# Nanobody changes against a Persicimonas caeni GTP-binding protein

## What is the target?

The target is a GTP-binding protein from Persicimonas caeni, and the sequence shown may be only one domain of it. The binder is a nanobody, a single antibody domain that grips with three loops: CDR1, CDR2 and CDR3. Structures and outcomes alike are computed, with binding effects judged from modelled interfaces, not measured. Both chains are numbered sequentially.

Target sequence: MVLCDPDDQLVEWSNQHHYRSAHEHDDQVSSVAFEWDRAFHGEKLQRWLRYFLMLNGAHIFRMKGIVAVDGMDTRMVFQGVHKLFEARSDQPWGDAPRRSQMVFIGRHLDEDVLVSSLEECLI

Starting binder, the first template: QVQLQESGGGVVGPGGSLRLACAFSGRIFDVLIIAWFRQTPGEERDFVAAIRWSTGETSYGDFVEGRFTITRDNAKNTVNLQMNFLKPEDTADYYCAARRQGYSINNKYYWGQGTQVTVSS

In silico complex, binder last:
Amino acid sequence: MVLCDPDDQLVEWSNQHHYRSAHEHDDQVSSVAFEWDRAFHGEKLQRWLRYFLMLNGAHIFRMKGIVAVDGMDTRMVFQGVHKLFEARSDQPWGDAPRRSQMVFIGRHLDEDVLVSSLEECLI
Amino acid sequence: QVQLQESGGGVVGPGGSLRLACAFSGRIFDVLIIAWFRQTPGEERDFVAAIRWSTGETSYGDFVEGRFTITRDNAKNTVNLQMNFLKPEDTADYYCAARRQGYSINNKYYWGQGTQVTVSS
């Protein structure tokens, strides 16, 4: 799954197209998405994913990521549906920008906690 | 925690030029994209131009048609918008905005106060 329309992320900075906010109640399904122009430390990210799934797996309906990992020329791709999770490398980055993107869909997702803990895994 | 200050607005005749500047301070490592928007009475903010801070990659709104150029100056933590061949329909408040790394959809971004550009004879 492509994590959001890339063209929208570069050209559309308006508050007018989707009012997804932290003010919605946590008992509903929500989607959170993240993007960095930085690489992840591979071992830290792997540990983060393991602990995240152990603690939050019952609340996650879907997760997907395309991640730049320090020292890897290929994209690390992960996905999960409920408790089923896989991660692998797929294609080389080549000349493409090394851009990390992640999407999580589920209940009780704390966007600020997720972003701050993931940022500890950046190089 | 990024603060933005626009400057360079003013009054100019049709066909003229202006150079807008956006200076930012604070947590500059958190900045993903700096962009310019404009807003006229009656009022949606229109996307003008954006630059990805780490790579220098640029993007422009369709109405720009090669007349504006966005650039960055990493040493001064500024982004400039050179506006050439200005038309009366370019009259608007111009806003600088910074988009933070990390968040994607419900963007954590910061807005400046705006600078007025008026194109009239």

## Where does the binder sit?

The modelled site combines a target strand (Ala33, Phe34, Glu35), nearby loop residues Asp37 and Arg99, and a helix presenting Glu111, Asp112, Val115 and Glu119. It is largely acidic, with small greasy patches.

From the binder, CDR3 does most of the work. Its Arg99 and Arg100 form salt bridges with target Glu35 and Glu119, the Gln101 side chain hydrogen-bonds to the backbone of Asp37, and Gly102 and Ser104 pair backbone to backbone with Glu35 and Ala33. Binder Tyr103 packs against Glu111 and Val115 and hydrogen-bonds to Asp112. In CDR2, Arg52 bridges to Glu35 and Asp37, Ser54 hydrogen-bonds to Asp37, and Glu57 pairs with target Arg99. Leu32 in CDR1 lies against Glu35 and Asp37.

## p.Ile33Asn/Tyr103Trp/Ile105Arg/Asn106Glu

What follows from one change in CDR1 and three in CDR3?

Prediction: this candidate is predicted to bind far worse, so the template stays. Tyr103 loses its place against target Glu111, Val115 and Asp112, and the model offers no trustworthy placement for the new residues. Glu106 may add repulsion near the acidic helix, but four changes came together and none can be singled out.

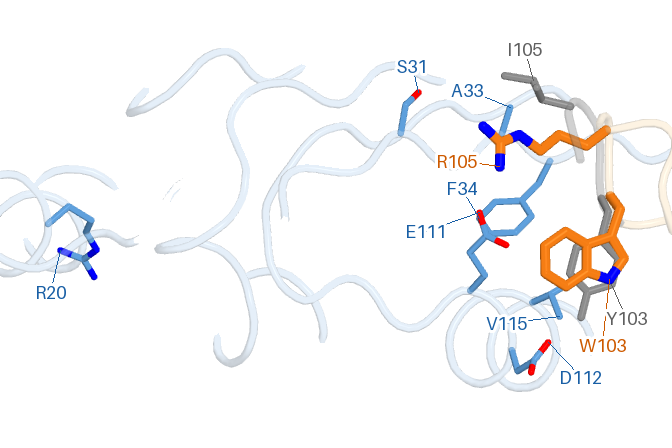
Close-up of p.Tyr103Trp and p.Ile105Arg, old side chains gray, new ones orange, and target residues including Ala33, Glu111, Asp112 and Val115 blue. Here and below, any dashes link polar atoms that lie close in one sampled model; the description keeps to bonds found in a majority of the models.

## p.Arg52Gly/Ser59Arg/Tyr103Lys/Tyr109Phe

How does the template respond to two changes in CDR2 and two in CDR3?

Prediction: the candidate is predicted to bind far worse, and none of it is kept. Binder Arg52 had bridged target Glu35 and Asp37, while Ser59 and Tyr109 had no steady contact. The new interface cannot be read with confidence. Glycine carries no charge to answer those two acids, a likely part of the loss, though Tyr103 changes too.

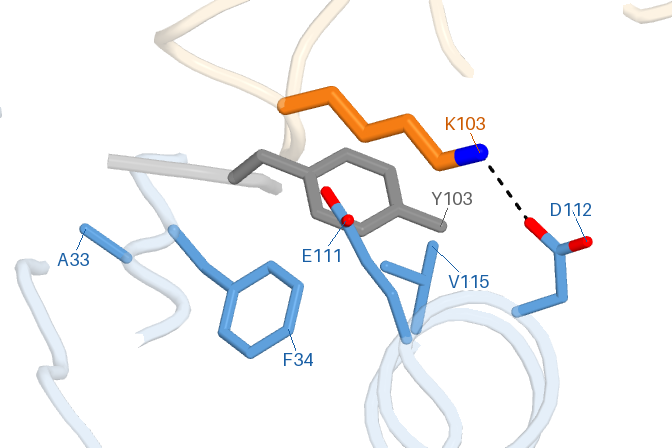
Close-up of p.Tyr103Lys with target residues Ala33, Phe34, Glu111, Asp112 and Val115.

## p.Ser54Glu/Arg99Met/Gln101Tyr/Tyr103Met

What if four contacting residues, one in CDR2 and three in CDR3, change at once?

Prediction: far worse binding is predicted, and the template is unchanged. The old side chains reached target Asp37 (Ser54 and Gln101), Glu35 (Arg99) and the helix (Tyr103); no replacement settles into a reliable position. Losing a positive charge at 99 while adding a negative one at 54 probably suits this acidic surface badly, but the shares cannot be separated.

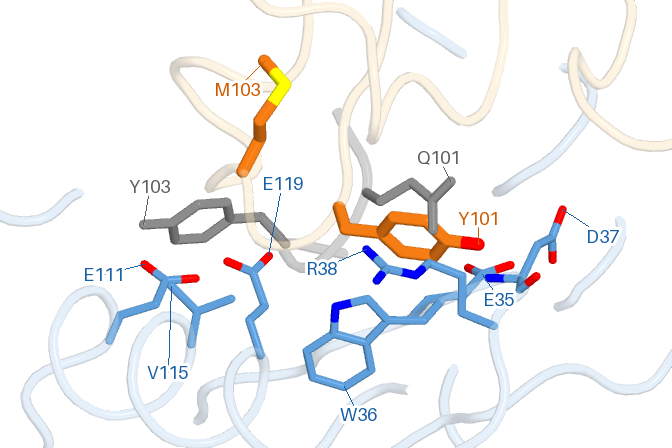
Close-up of p.Tyr103Met and p.Gln101Tyr, the variant laid onto the earlier design's pose, with target residues including Trp36, Asp37, Glu111 and Val115.

## p.Ala50Pro/Ala98Pro/Arg99Lys/Tyr103Glu

What do two prolines, a lysine and a glutamate do in CDR2 and CDR3?

Prediction: the candidate is predicted to bind far worse and is dropped. Ala50 and Ala98 had no steady target contact, and Lys99 keeps the positive charge that faced target Glu35. Glu103, however, brings a negative charge toward Glu111 and Asp112, where repulsion is plausible. With no dependable model of the new contacts, the prolines remain equally suspect.

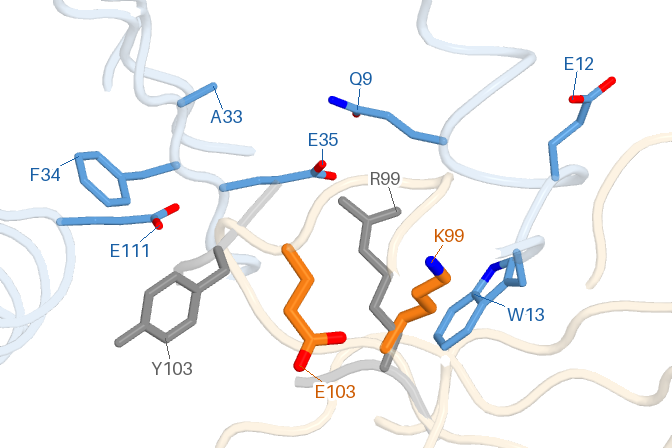
Close-up of p.Tyr103Glu and p.Arg99Lys, the variant laid onto the earlier design's pose, with target residues including Ala33, Glu35 and Glu111.

## p.Arg52Glu/Tyr103Gly/Asn106Glu/Tyr109Met

What comes of reversing a charge in CDR2 alongside three CDR3 changes?

Prediction: this one is predicted to bind far worse, leaving the template as it was. Arg52 had paired with target Glu35 and Asp37; a glutamate there would set like charges against each other, a probable contributor. Glycine also removes the whole Tyr103 side chain. The model is too unsure of the new interface to divide the blame.

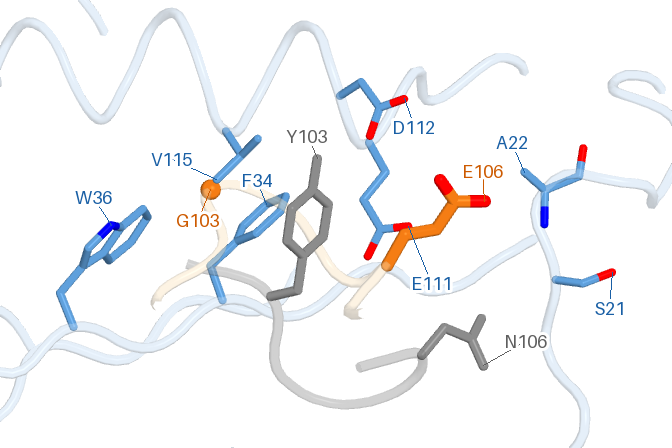
Close-up of p.Asn106Glu and p.Tyr103Gly, the variant laid onto the earlier design's pose, with target residues including Ser21, Glu111, Asp112 and Val115.

## p.Asn106Leu

What does a single polar-to-greasy change near the end of CDR3 do?

Prediction: alone, it is predicted to make the nanobody bind far worse, so Asn106 stays. In the template Asn106 only grazes target His18, Tyr19 and Arg20, and Leu106 has no clear resting place in the model. Leucine gives up the polar amide, which may matter, yet such light contact does not explain so large a drop.

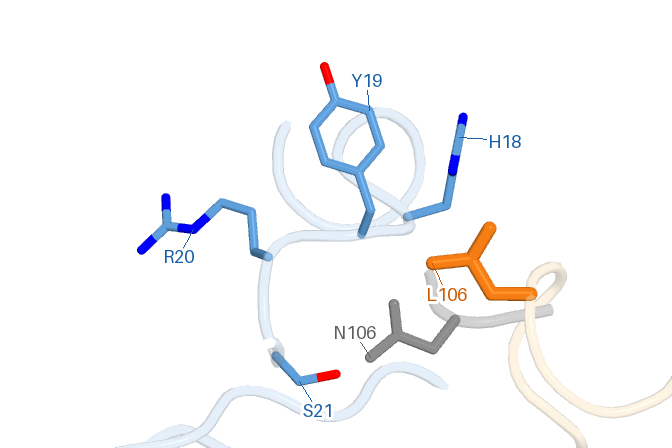
Close-up of p.Asn106Leu with target residues His18, Tyr19, Arg20 and Ser21.

## p.Ile33Phe/Ala35Ile/Ala97Ser/Tyr103Leu

What happens when three residues without steady contact change together with Tyr103?

Prediction: the candidate is predicted to bind far worse and is not carried forward. Of the four, only Tyr103 touched the target, at Glu111, Val115 and Asp112. Leucine stays greasy but lacks the aromatic ring and the hydroxyl, which may weaken that contact. The new arrangement is unresolved, and the three other changes could be just as harmful.

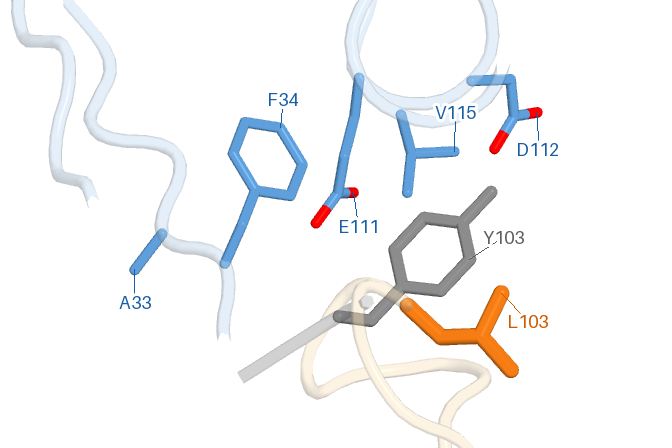
Close-up of p.Tyr103Leu, the variant laid onto the earlier design's pose, with target residues Ala33, Phe34, Glu111, Asp112 and Val115.

## p.Leu32Val/Ile33Gly/Tyr103Glu/Ser104Asp

How do two trimmed CDR1 side chains and two new acids in CDR3 fare?

Prediction: binding is predicted to be far worse, and the template holds. Leu32 had packed on target Glu35 and Asp37, Tyr103 on the helix, and Ser104 on Ala33 and Phe34 while pairing through its backbone with Ala33. None of these contacts can be confirmed afterward. Two extra negative charges near an acidic site are a likely burden, though not an isolated cause.

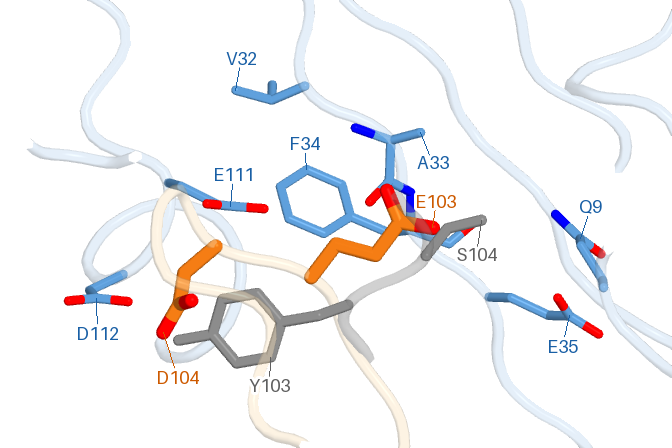
Close-up of p.Ser104Asp and p.Tyr103Glu, the variant laid onto the earlier design's pose, with target residues including Ala33, Phe34, Glu111 and Asp112.

## p.Gln101Asp

What if the CDR3 glutamine facing Asp37 becomes an aspartate?

Prediction: this lone change is predicted to make the binder bind far worse, so Gln101 remains. Its side chain had hydrogen-bonded to the backbone of target Asp37. Asp101 is shorter and negative, and repulsion from the acidic surroundings probably hurts. The model gives no firm position for it.

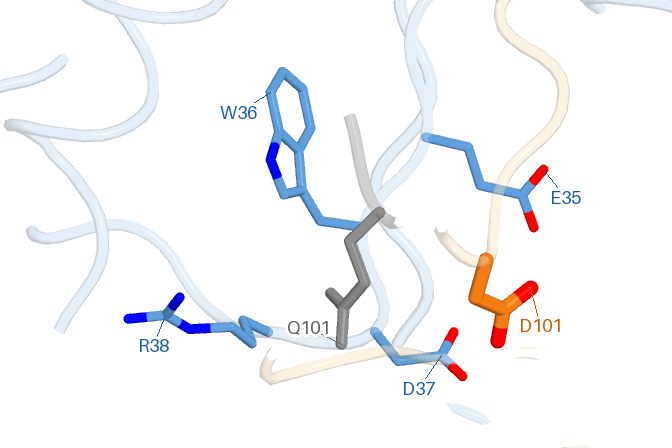
Close-up of p.Gln101Asp, the variant laid onto the earlier design's pose, with target residues Glu35, Trp36, Asp37 and Arg38.

## p.Ala50Phe/Ala98Ile/Gly102Tyr/Ser104Trp

What do four larger side chains do in CDR2 and CDR3?

Prediction: the candidate is predicted to bind far worse, and all four are discarded. Gly102 and Ser104 had paired through their backbones with target Glu35 and Ala33, whereas Ala50 and Ala98 had no steady contact. Added bulk may push the loop out of place. The modelled interface is too uncertain to show which residue does so.

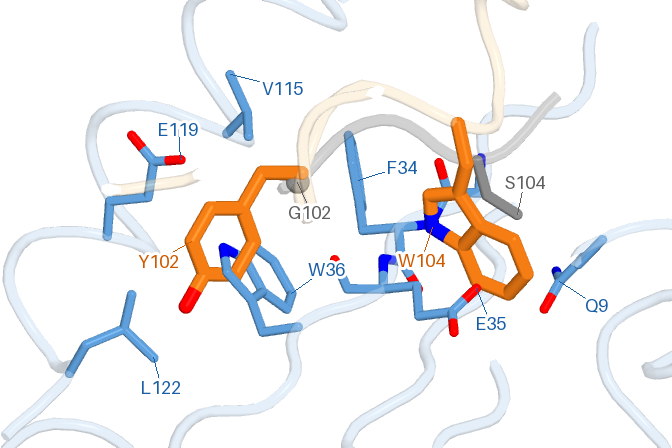
Close-up of p.Ser104Trp and p.Gly102Tyr, the variant laid onto the earlier design's pose, with target residues including Ala33, Phe34, Glu35 and Val115.

## p.Arg52Trp

Can a large aromatic stand in for the CDR2 arginine?

Prediction: with tryptophan, the nanobody is predicted to bind far worse; Arg52 is retained. The arginine had bridged target Glu35 and Asp37 and packed on Asp37 and Arg99, despite sharing a positive charge with Arg99. Tryptophan has size but no charge for the two acids, the likeliest reason for the loss. Its own contacts are not reliably modelled.

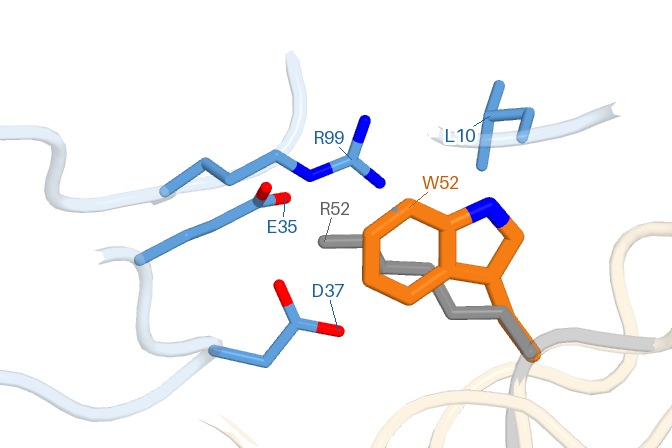
Close-up of p.Arg52Trp, the variant laid onto the earlier design's pose, with target residues Leu10, Glu35, Asp37 and Arg99.

## p.Gln101Phe/Ser104Gly/Ile105Arg/Asn106Ser

What follows from rewriting four CDR3 positions?

Prediction: it is predicted to bind far worse, and the template carries on. Gln101 had hydrogen-bonded to the backbone of target Asp37, Ser104 had packed on Ala33 and Phe34, and Asn106 had touched its neighbors lightly. Phenylalanine cannot replace the polar amide of Gln101, which may be part of the trouble. No new contact is clear enough to settle it.

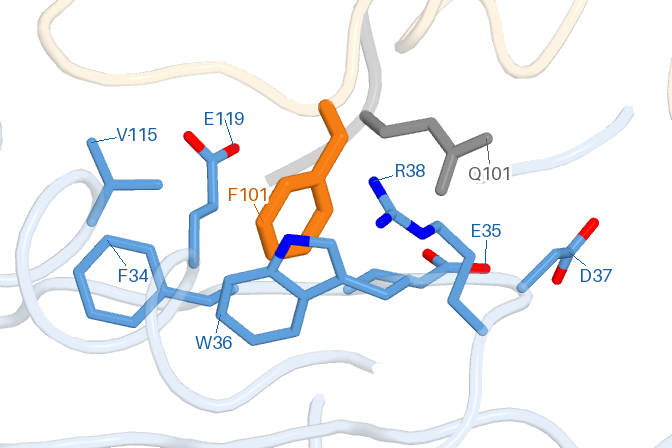
Close-up of p.Gln101Phe, the variant laid onto the earlier design's pose, with target residues including Glu35, Trp36, Asp37 and Arg38.

## p.Gly102Pro

What does a proline do at the CDR3 glycine beside Glu35?

Prediction: this single change is predicted to make the binder bind far worse, and glycine stays. Gly102 had joined target Glu35 backbone to backbone. Proline is bulkier and stiffens the chain, so it may disrupt that pairing. The model cannot place the altered loop with assurance.

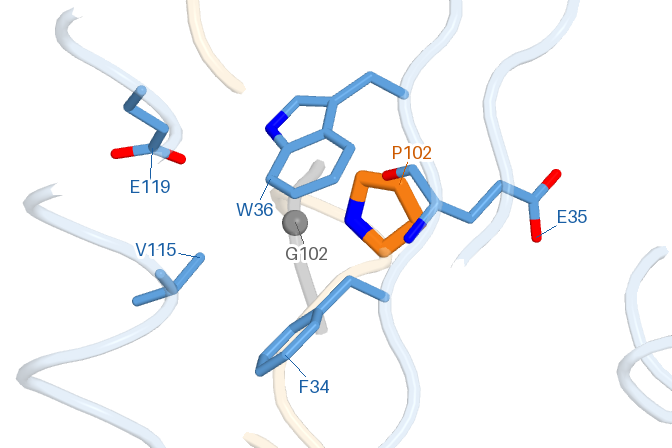
Close-up of p.Gly102Pro, the variant laid onto the earlier design's pose, with target residues Phe34, Glu35, Trp36, Val115 and Glu119.

## p.Ile28Thr/Asp30Leu/Ile105Gly/Asn107Glu

What do two changes in CDR1 and two in CDR3 do, all at positions without steady contact?

Prediction: the candidate is predicted to bind better, and all four changes enter the template. The pose shifts. Leu30 now lightly touches target Glu119, Gly105 brushes Ala33, and the unchanged Asn106 gains a hydrogen bond to Glu111; Thr28 and Glu107 still make no steady contact. Removing the negative charge of Asp30 near Glu119 may help, but the gain belongs to the set.

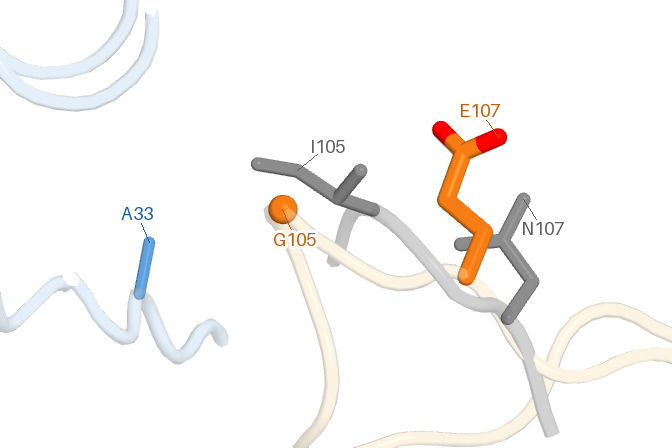
Close-up of p.Ile105Gly and p.Asn107Glu, the old binder laid onto the new pose, with target residue Ala33.

## p.Arg52Tyr/Ser54Arg/Gly102Asn/Gly105Leu

How does the updated template take two CDR2 and two CDR3 changes?

Prediction: it is predicted to bind far worse, so none is adopted. Arg52 had bridged target Glu35 and Asp37, Ser54 had hydrogen-bonded to and packed on Asp37, and Gly102 had paired with the Glu35 backbone. Tyrosine lacks the charge that Arg52 offered, a plausible weakness. The new contacts are indistinct, and the other three changes may share the cost.

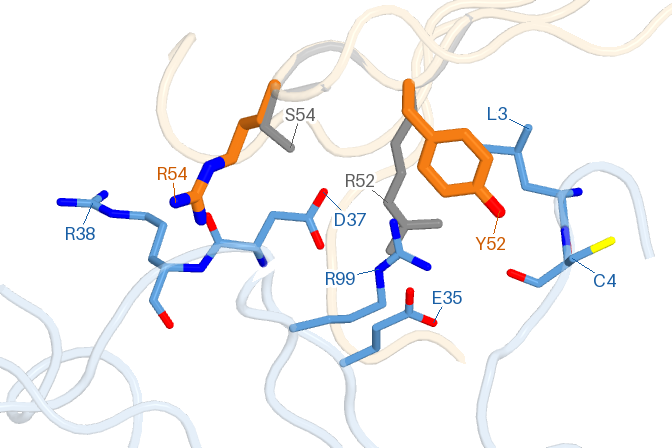
Close-up of p.Arg52Tyr and p.Ser54Arg, the variant laid onto the earlier design's pose, with target residues including Glu35, Asp37, Arg38 and Arg99.

## p.Ile33Met

What if one greasy CDR1 residue replaces another?

Prediction: methionine is predicted to make the nanobody bind far worse, and Ile33 is kept. Neither residue has a steady target contact, so the contacts do not explain the size of the fall. An indirect effect through the shape of CDR1 is possible, but nothing here shows it.

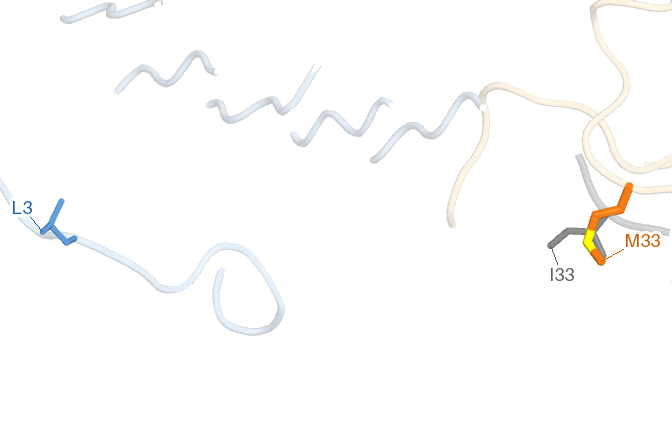
Close-up of p.Ile33Met with target residue Leu3.

## p.Phe29Ser

What does a small polar residue do in place of a CDR1 aromatic?

Prediction: the serine version is predicted to bind better and becomes the template. Both Phe29 and Ser29 only skim target Arg38, so the listed contacts leave the gain unexplained. Serine is smaller and more polar, which may suit a barely engaged position.

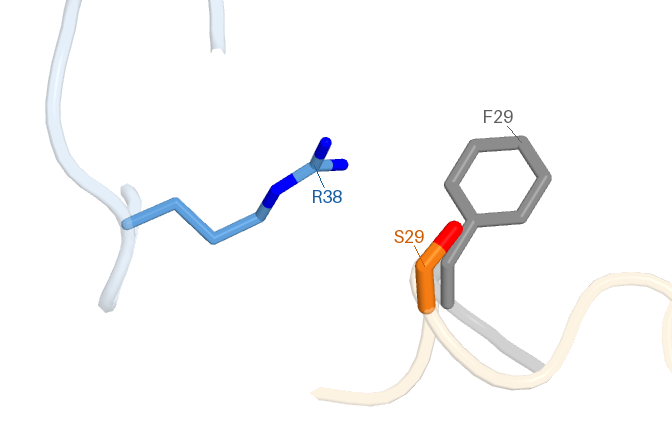
Close-up of p.Phe29Ser with target residue Arg38.

## p.Thr55Gln/Gln101Thr/Ser104Val/Gly105Lys

What happens when one CDR2 and three CDR3 residues change in this template?

Prediction: the candidate is predicted to bind worse, and the template stands. Gln55 still packs on target Pro97, and Val104 keeps the backbone pairing with Ala33 while also reaching Glu35. Lys105 even gains hydrogen bonds to Ser14 and Ser31. But Thr101 keeps only the packing on Trp36, losing contact with Arg38 and the hydrogen bond to the Asp37 backbone. The shorter side chain may explain part of the decline.

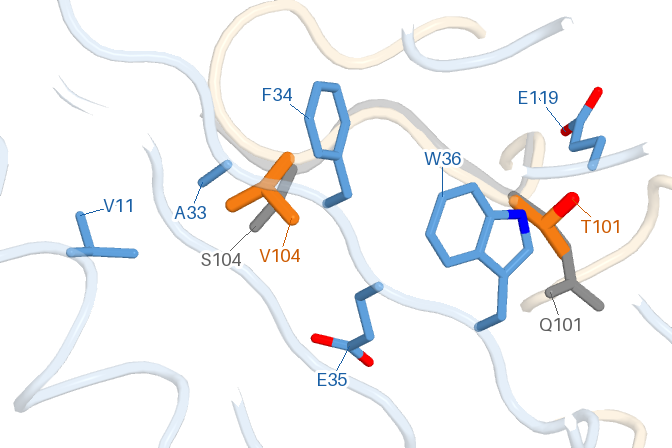
Close-up of p.Ser104Val and p.Gln101Thr, the old binder laid onto the new pose, with target residues including Ala33, Glu35 and Trp36.

## Which design comes out on top?

The overall best is the template carrying p.Ile28Thr/Phe29Ser/Asp30Leu/Ile105Gly/Asn107Glu. It is predicted to bind far better than the starting binder, through a confidently modelled interface.

Final binder: QVQLQESGGGVVGPGGSLRLACAFSGRTSLVLIIAWFRQTPGEERDFVAAIRWSTGETSYGDFVEGRFTITRDNAKNTVNLQMNFLKPEDTADYYCAARRQGYSGNEKYYWGQGTQVTVSS

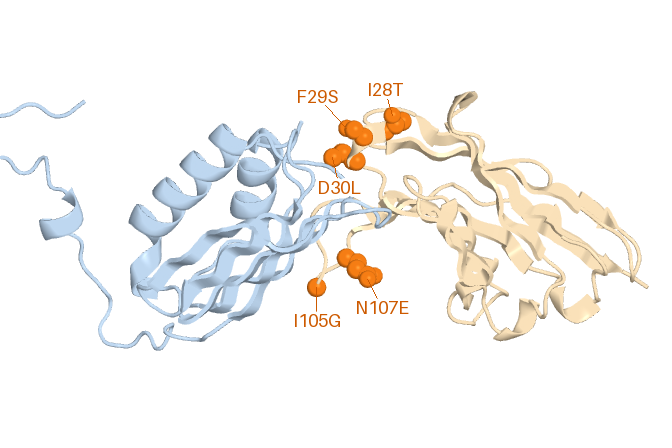
The whole final complex, target pale blue and binder pale orange, with the side chains that differ from the start as orange spheres.

## What does this target want from a binder?

The predictions favor positive charge facing the target's acids. Arg52 answers Glu35 and Asp37; tryptophan alone fails there, and glycine, glutamate and tyrosine fail in combinations. Arg99 and Arg100 pair with Glu35 and Glu119. Position 100 is never varied, and Lys99 fails only in company, so whether lysine could serve is open. Glu57 supplies the opposite charge for target Arg99.

At position 101, the predictions favor glutamine, with a polar side chain long enough to reach the Asp37 backbone. Aspartate fails alone; tyrosine, phenylalanine and threonine appear only in losing sets. Gly102 looks best left alone, since proline fails by itself and larger residues fail in groups. Ser104 pairs through its backbone, and valine preserves that pairing, so its side chain may be less critical.

Tyr103 offers an aromatic ring and a hydroxyl to the helix. Every set that replaces it does far worse, but it never changes alone, so its importance is likely, not proven. Ser54 carries the same doubt. Asn106 favors a polar amide: leucine fails alone, and the best design hydrogen-bonds there to Glu111.

Some quiet positions matter too. Ile33 touches nothing steadily, yet methionine alone is costly. At 105, glycine belongs to a winning set, while arginine, leucine and lysine sit in losing ones. At 29, serine is favored over phenylalanine.

What the predictions advise against is new negative charge facing the acidic patch, bulk or stiffness at Gly102, and trading the Gln101 hydrogen bond for extra contacts elsewhere.